# A nanobody against a YCII-related domain

The surface this nanobody covers on its target, a YCII-related domain-containing protein from Pseudomonadota, takes in the exposed face of a helix, a largely nonpolar patch of β-sheet, and a loop bearing charged side chains. All structures and binding effects described here are computed predictions, not measurements.

Target sequence: MLYASFARVRPDKVDKLQAWLAELMRRRAEVLESFRQEGTREEQAYLLPDGQGFVLVHITDADDSDQANAAYETSSLPIDIEHHAMLEECLAERLPLRPSYRCTAAGD

Starting nanobody: QVQLVESGGGLVQAGGSLRLSCAASGYTVSDYNMGWFRQAPGKEREGVAAMTRSTGSQLYADSVKGRFTISRDKGKNTVYLQMDSLKPEDTATYYCAAYDYSWWPGFIDHWGQGTQVTVSS

The predicted pose of the binder on its target:
Amino acid sequence: MLYASFARVRPDKVDKLQAWLAELMRRRAEVLESFRQEGTREEQAYLLPDGQGFVLVHITDADDSDQANAAYETSSLPIDIEHHAMLEECLAERLPLRPSYRCTAAGD
Amino acid sequence: QVQLVESGGGLVQAGGSLRLSCAASGYTVSDYNMGWFRQAPGKEREGVAAMTRSTGSQLYADSVKGRFTISRDKGKNTVYLQMDSLKPEDTATYYCAAYDYSWWPGFIDHWGQGTQVTVSS
Repeated sequence: MLYASFARVRPDKVDKLQAWLAELMRRRAEVLESFRQEGTREEQAYLLPDGQGFVLVHITDADDSDQANAAYETSSLPIDIEHHAMLEECLAERLPLRPSYRCTAAGD
Repeated sequence: QVQLVESGGGLVQAGGSLRLSCAASGYTVSDYNMGWFRQAPGKEREGVAAMTRSTGSQLYADSVKGRFTISRDKGKNTVYLQMDSLKPEDTATYYCAAYDYSWWPGFIDHWGQGTQVTVSS
């Protein structure tokens, strides 16, 4: 199931966050180990510009977002610890958006 | 206003036990994913235990599996961390945290102020 989240990026941390996202792409094997713990199949992240700065748009395909989040929060993998610290430094506020439209072919 | 208050920390000998409590106000503990985090001086904060709101599933960091147990009491609106077989390495400030389903990894909605746990040899 697809899950999306949105957060305002602190204005002085955009370059740092962008460099971290590029680092995640270089450390693919570690990211895949994190996915295995979470039950995640895919994720994408976008830095969306607007008139006020940037919004981080994160999209995840996982079986259960609560389980995936709990696995991430309790992970001892170095990449997850680094990711946690980077997001705490770079993100200002979460934007509590919900889908205006959602459709899935998956049975439920 | 959501507030989380930790208690139950203290000094304990290695091999001993402590039970931490996290009293919540301004919301019901079953409406959030709940977690316990810890931070030792000079180290990054790390998650040690989590409980999912939907199923009450429990997850643990590898360093505490089999020794720590997270639980909740809906009637008291409280989340607990039972810590057994404590080791000096468990010495840290322990924080309770709450977060909802609209998350990006690592963004916690609400934190407590923390309670100190010190494990002596």

Numbering runs sequentially along each chain, not by an antibody scheme. Initially, CDR1 and CDR2 meet the target's helix around D66 to A71. CDR3 reaches the sheet at target S5, L56 and H58, and the loop from L91 to R94. Each variant is built from, and compared with, the best design so far, called the working design.

## The helix face and the neighboring sheet

It would seem that L59I in CDR2, together with D100Y, P105V and I108V in CDR3, leaves predicted affinity far lower. Binder L59 originally rests on target Q67, A70 and A71, D100 forms a salt bridge with target R94, P105 lies against target Y72, and I108 grazes target E73. The variant cannot be placed reliably. Tyrosine cannot keep the salt bridge, but no single substitution can be blamed.

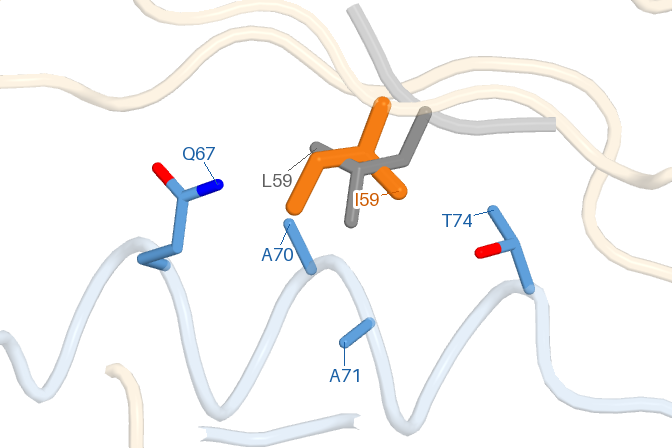
L59I beside target Q67, A70, A71 and T74, with the old side chain gray, the new one orange and target residues blue. Each close-up shows one of several predicted models, with close polar atoms joined by dashes; some don't hold up in repeat predictions, and the text doesn't count them.

When introduced into this binder, Q58T in CDR2 and W104Y in CDR3 have essentially no effect on predicted binding. Binder position 58 makes no lasting contact either way. Y104 keeps the tryptophan's contacts with target S5, L56, H58 and L87 but loses L91, suggesting that a smaller aromatic ring can do much the same job.

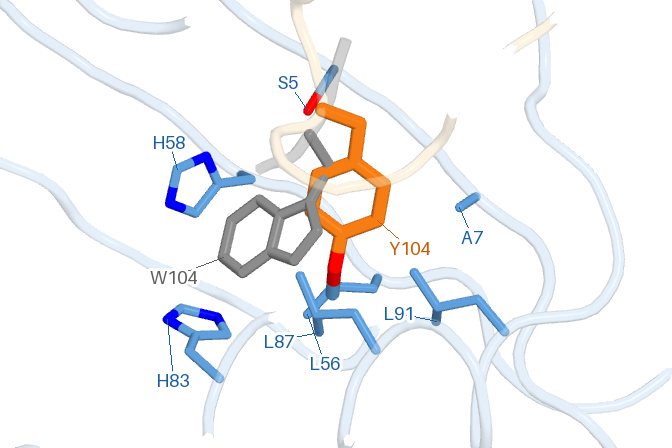
W104Y among target S5, L56, H58, L87 and L91.

Introduce T52N in CDR2 and what you get is a steep decline in predicted binding. The threonine sits against target D66, whereas the asparagine variant has no dependable pose. Threonine's compact, branched shape may suit this spot, or help hold CDR2 in place, better than a more polar amide.

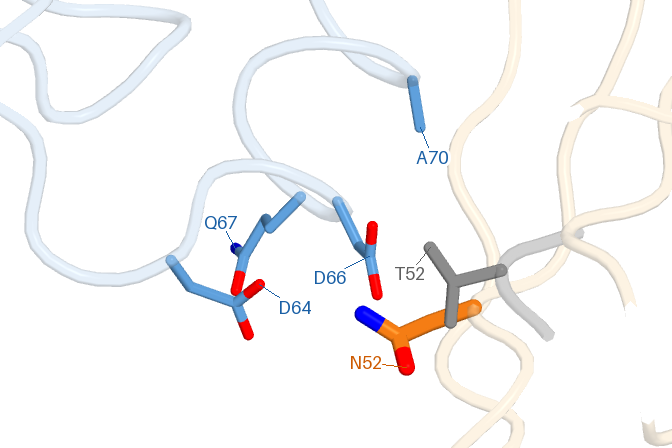
T52N near target D64, D66, Q67 and A70.

Of the working design and a variant with L59Y in CDR2 and S102Q in CDR3, neither is the better predicted binder. Y59 covers the same helix residues as leucine and adds target T74. Binder position 102 trades a glancing contact with target R94 for one with S5. Covering more surface does not automatically help.

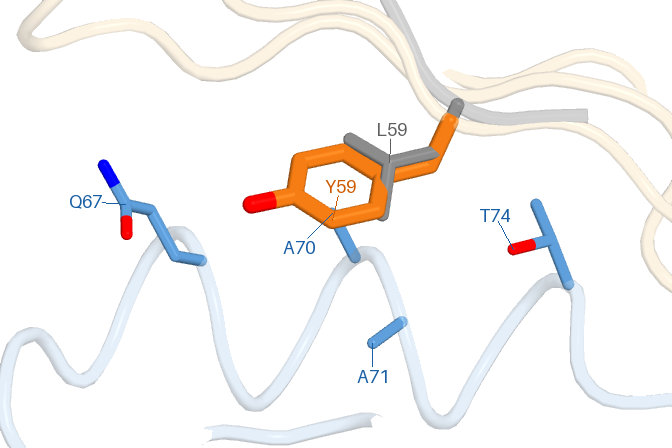
L59Y against target Q67, A70, A71 and T74.

Following W104F in CDR3, the complex shows about the same predicted binding. Phenylalanine retains the tryptophan's partners and adds target F6 and A7, while a backbone hydrogen bond between binder G47 and target E73 disappears. The indole's size and NH group appear dispensable. The starting sequence remains the working design.

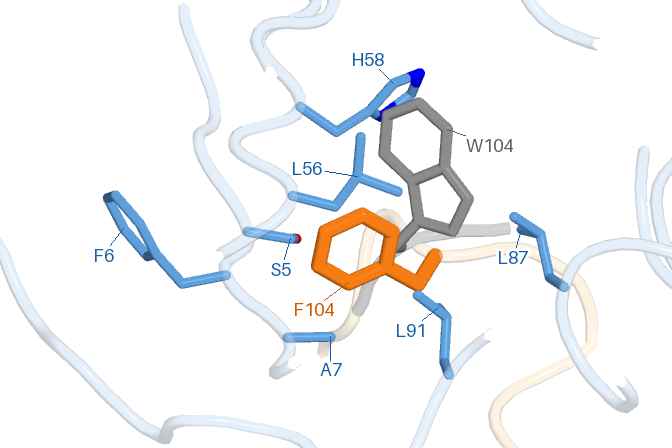
W104F with target S5, F6, A7, L56, H58, L87 and L91.

## CDR3 between helix, sheet and loop

It would seem that Y101S and W103R, both in CDR3, leave predicted affinity roughly where it was. Y101 has no steady partner, but S101 forms hydrogen bonds with target N69 and R94. Position 103 exchanges packing on target A68 and N69 for packing on Y72 and salt bridges to E38, E43 and D80. The cost of stripping water from these charges may cancel their attraction. Neither substitution is kept.

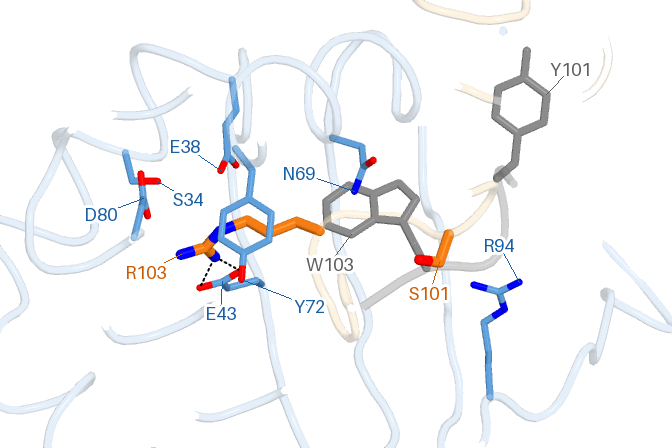
W103R and Y101S near target E38, E43, N69, D80 and R94, with the old binder laid onto the new pose.

When introduced into this binder, S57N in CDR2 with Y99F, Y101G and W104F in CDR3 improves predicted binding. N57 turns a passing contact with target Q67 into a hydrogen bond. F99, lacking tyrosine's hydroxyl, settles onto target N69, A70 and E73, which Y99 only brushes. G101 removes a large, unengaged side chain, and F104 stays on the sheet but loses target L87.

W104F is neutral alone, so the gain probably involves the other substitutions, though their shares are unknown. All four enter the working design.

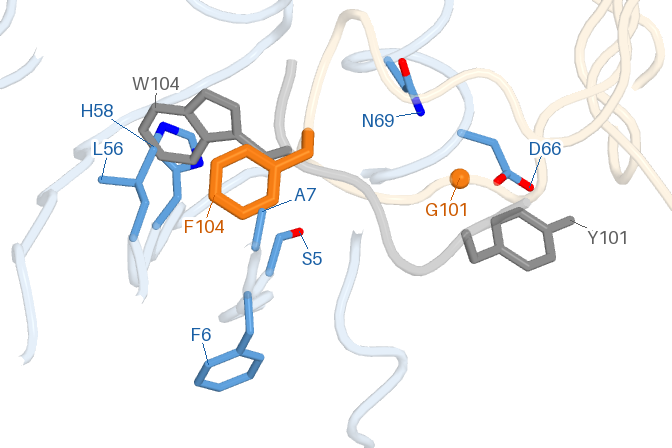
W104F and Y101G near target S5, L56, H58, D66 and N69.

Introduce F104L in CDR3 and what you get is a sharp fall in predicted binding. F104 contacts target S5, L56, H58 and L91, but with leucine no reliable arrangement emerges. Since tryptophan, tyrosine and phenylalanine are all accommodated here, the site seems to need a broad, flat ring rather than just a hydrophobic group.

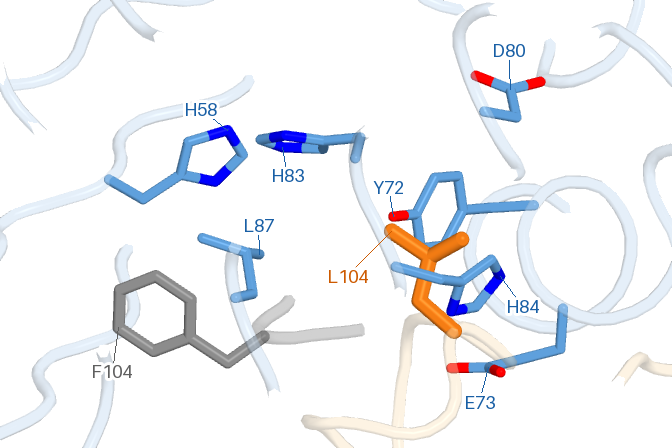
F104L near target H58, Y72, H83 and L87, with the variant laid onto the earlier design's pose.

Of the working design and a variant with D100Q and P105L in CDR3, the better predicted binder is the variant. Binder D100 has by now lost its salt bridge, so little is sacrificed, and Q100 merely skims target N69. Where proline lies on target Y72, L105 reaches S5, F6, L56 and L91, as F104's contacts narrow to H58.

Leucine suits this nonpolar patch, and removing proline may free the loop to rearrange. That is a plausible source of the gain, but the two substitutions are not separated. Both are carried forward.

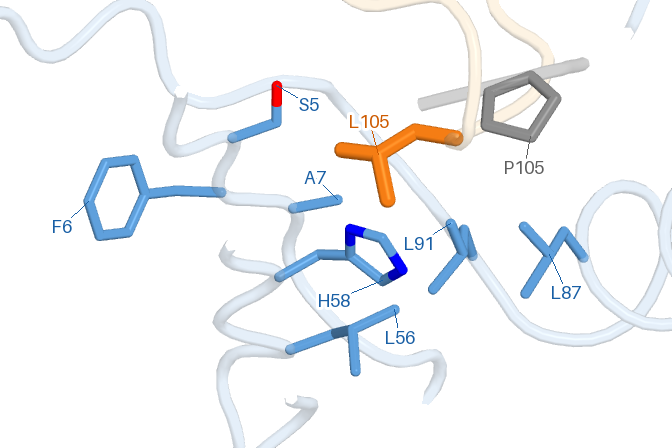
P105L against target S5, F6, L56 and L91.

Following G101N and F107Y in CDR3, the complex shows weaker predicted binding. Binder position 101 only grazes target N69, before and after. F107 spans target A7 and L91 through R94, whereas Y107 retains just R94. The added hydroxyl may fit poorly, although losing glycine's flexibility could also matter.

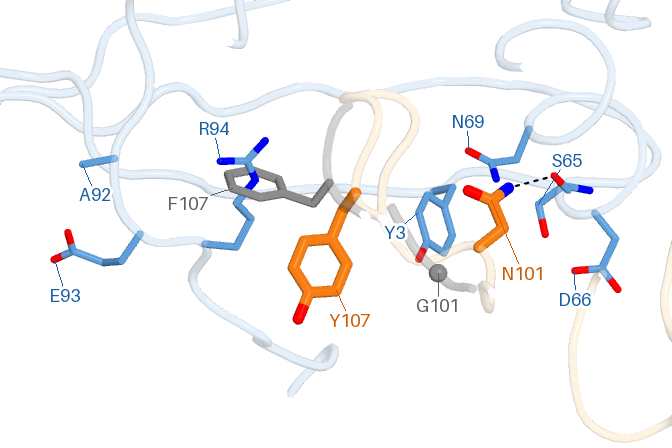
F107Y and G101N near target D66, N69, A92, E93 and R94.

It would seem that T52Y in CDR2, with F99I, F104L and F107Y in CDR3, leaves predicted affinity much lower. The original residues touch target D66, the helix face, H58 and the loop, respectively, and the variant yields no trustworthy pose. F104L alone is very damaging in the earlier design and might suffice here, so little can be concluded about the others.

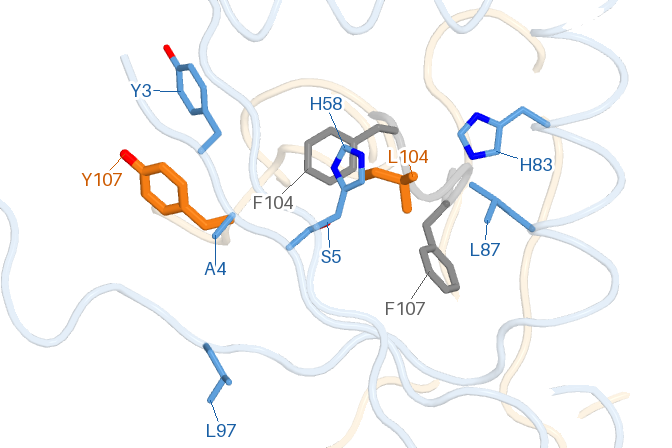
F104L and F107Y near target S5, H58, H83 and L87.

When introduced into this binder, F99L in CDR3 impairs predicted binding. Leucine keeps target E73 but gives up N69 and A70. Elsewhere, binder L105 loses target L91 and F107 loses A7. A phenyl ring apparently covers the helix face better, and may also brace the rest of CDR3.

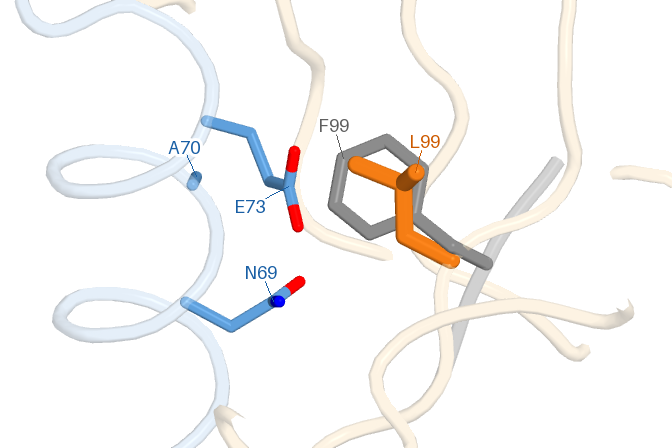
F99L beside target N69, A70 and E73.

Introduce N33R in CDR1, along with W103F, L105M and F107Y in CDR3, and what you get is a large drop in predicted binding. R33 replaces a hydrogen bond to target D66 with a salt bridge, but binder F99 loses target N69 and A70. F103 abandons the tryptophan's broad site around target A68 for R94. M105 loses target F6 and L91, and Y107 again holds only R94. The new charge pair evidently does not make up for the accompanying changes.

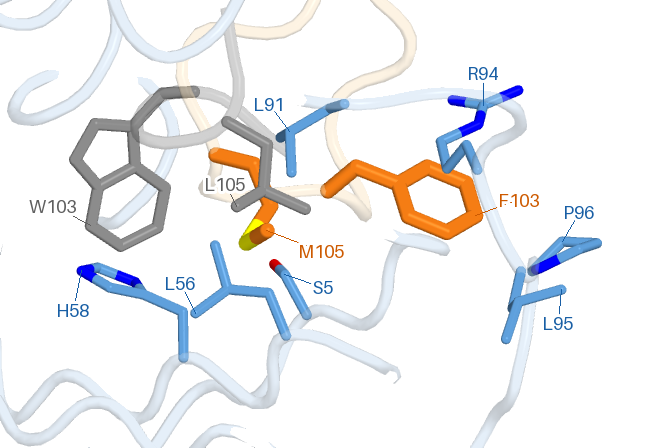
L105M and W103F near target S5, L56, L91 and R94.

Of the working design and the CDR3 variant W103S, the better predicted binder is the variant. Tryptophan touches target Y3, T60, S65, A68, N69 and Y72, while serine keeps only A68. However, new backbone-mediated hydrogen bonds link binder Q100 to target R94 and binder S102 to target N69. Binder N33 also shifts its hydrogen bond to the backbone of target D66.

The bulky ring may have been keeping CDR3 from seating closely, a reminder that a residue with many contacts can still be a hindrance. W103S joins the working design.

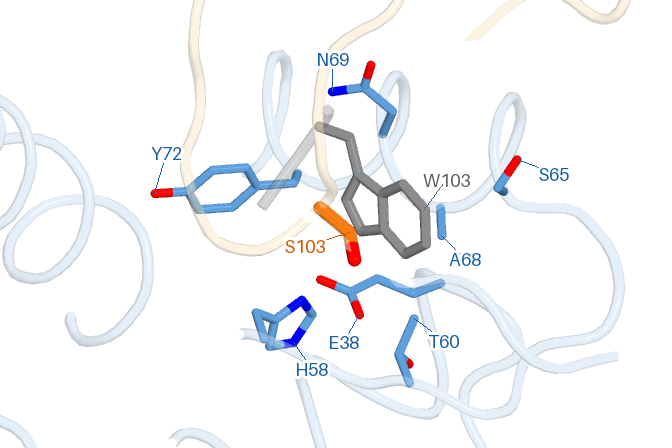
W103S among target T60, S65, A68, N69 and Y72.

## The start of the helix and the span of CDR3

Following T55E in CDR2, the complex shows poorer predicted binding. Threonine lightly touches target D64, while glutamate finds no stable partner. Farther away, binder Q100 loses its bond to target R94, and F104 loses target A45 and L56. Repulsion from the acidic D64 and D66 is a reasonable guess, though the contacts do not explain those distant changes.

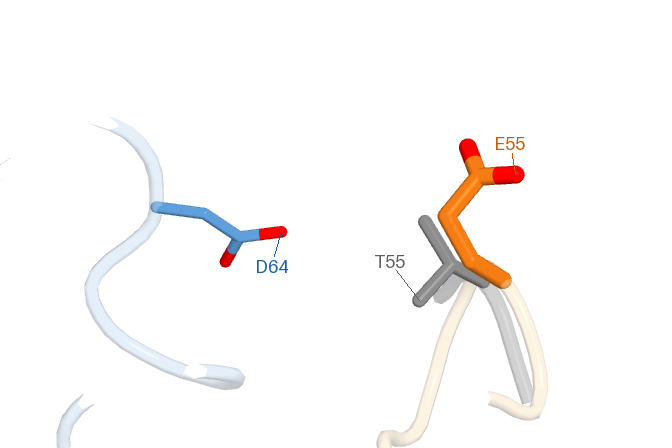
T55E near target D64.

It would seem that Q100D, G101Y, S103F and L105G, all in CDR3, leave predicted affinity far lower. Binder positions 100 and 101 lose their backbone hydrogen bonds to target R94 and N69, with Y101 lying on target Y3 and S65 instead. F103 loses target A68, and G105 has no side chain to fill leucine's place on the sheet. Adding bulk at small positions while removing a hydrophobic anchor probably reshapes the loop, but the effects cannot be separated.

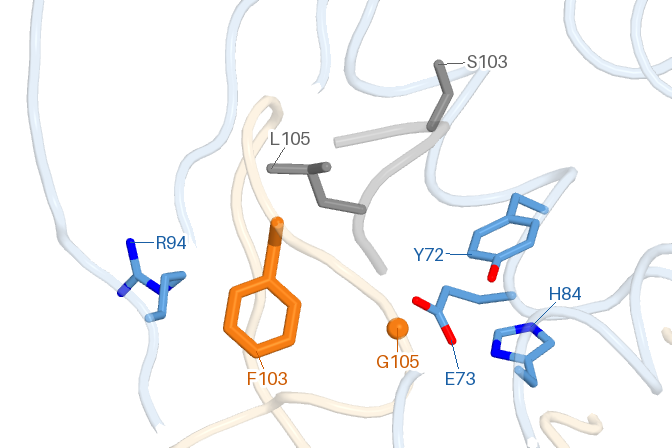
S103F and L105G near target Y72, E73, H84 and R94, with the old binder laid onto the new pose.

When introduced into this binder, N57Y in CDR2 weakens predicted binding. Tyrosine rests against target Q67 without asparagine's hydrogen bond. Binder L59 also loses target Q67, and N33 loses its bond to the backbone of target D66. A small polar partner appears to suit the glutamine better than a large ring.

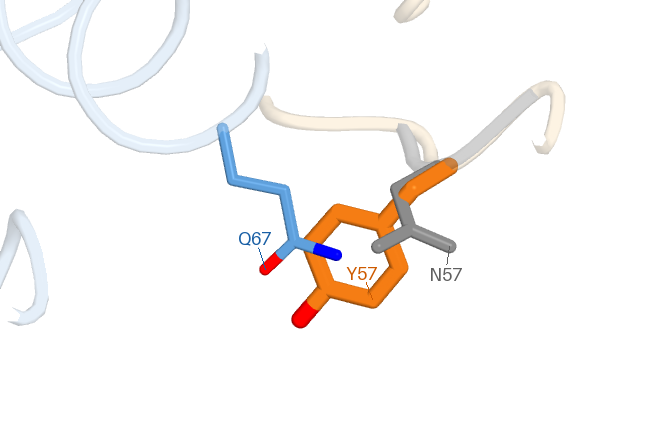
N57Y beside target Q67.

## The whole interface

The best design overall carries S57N, Y99F, D100Q, Y101G, W103S, W104F and P105L, and is predicted to bind far better than the starting nanobody.

Its sequence: QVQLVESGGGLVQAGGSLRLSCAASGYTVSDYNMGWFRQAPGKEREGVAAMTRSTGNQLYADSVKGRFTISRDKGKNTVYLQMDSLKPEDTATYYCAAFQGSSFLGFIDHWGQGTQVTVSS

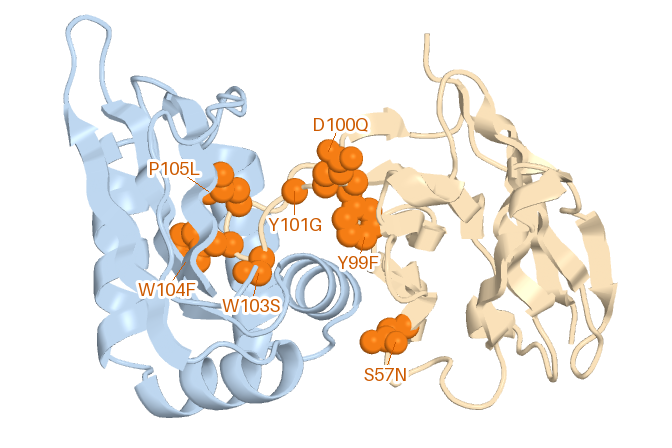
The whole final complex, with the target pale blue, the binder pale orange and side chains that differ from the start as orange spheres.

On the sheet, the predictions favor an aromatic ring at binder position 104 with leucine at 105. F104 ends up among target L21, L24, E43, A45, L56, H58 and H83, while L105 covers target S5, F6, L56 and L91. At the loop, they favor keeping binder F107 along target L91 to R94, beside the salt bridge from binder D109 to R94.

On the helix, they favor phenylalanine at binder position 99, threonine at 52 against target D66, and asparagine at 57 to hydrogen bond with target Q67. Small residues at binder positions 101 and 103 seem to let the CDR3 backbone approach the target, with the clearest evidence for serine at 103.

The predictions argue against leucine at binder positions 99 or 104, asparagine at 52, glutamate at 55 and tyrosine at 57. Tyrosine at 107 is also suspect, though it is never tested alone. Overall, they favor well-fitted hydrophobic anchors joined by a compact CDR3 over extra bulk or extra charge pairs.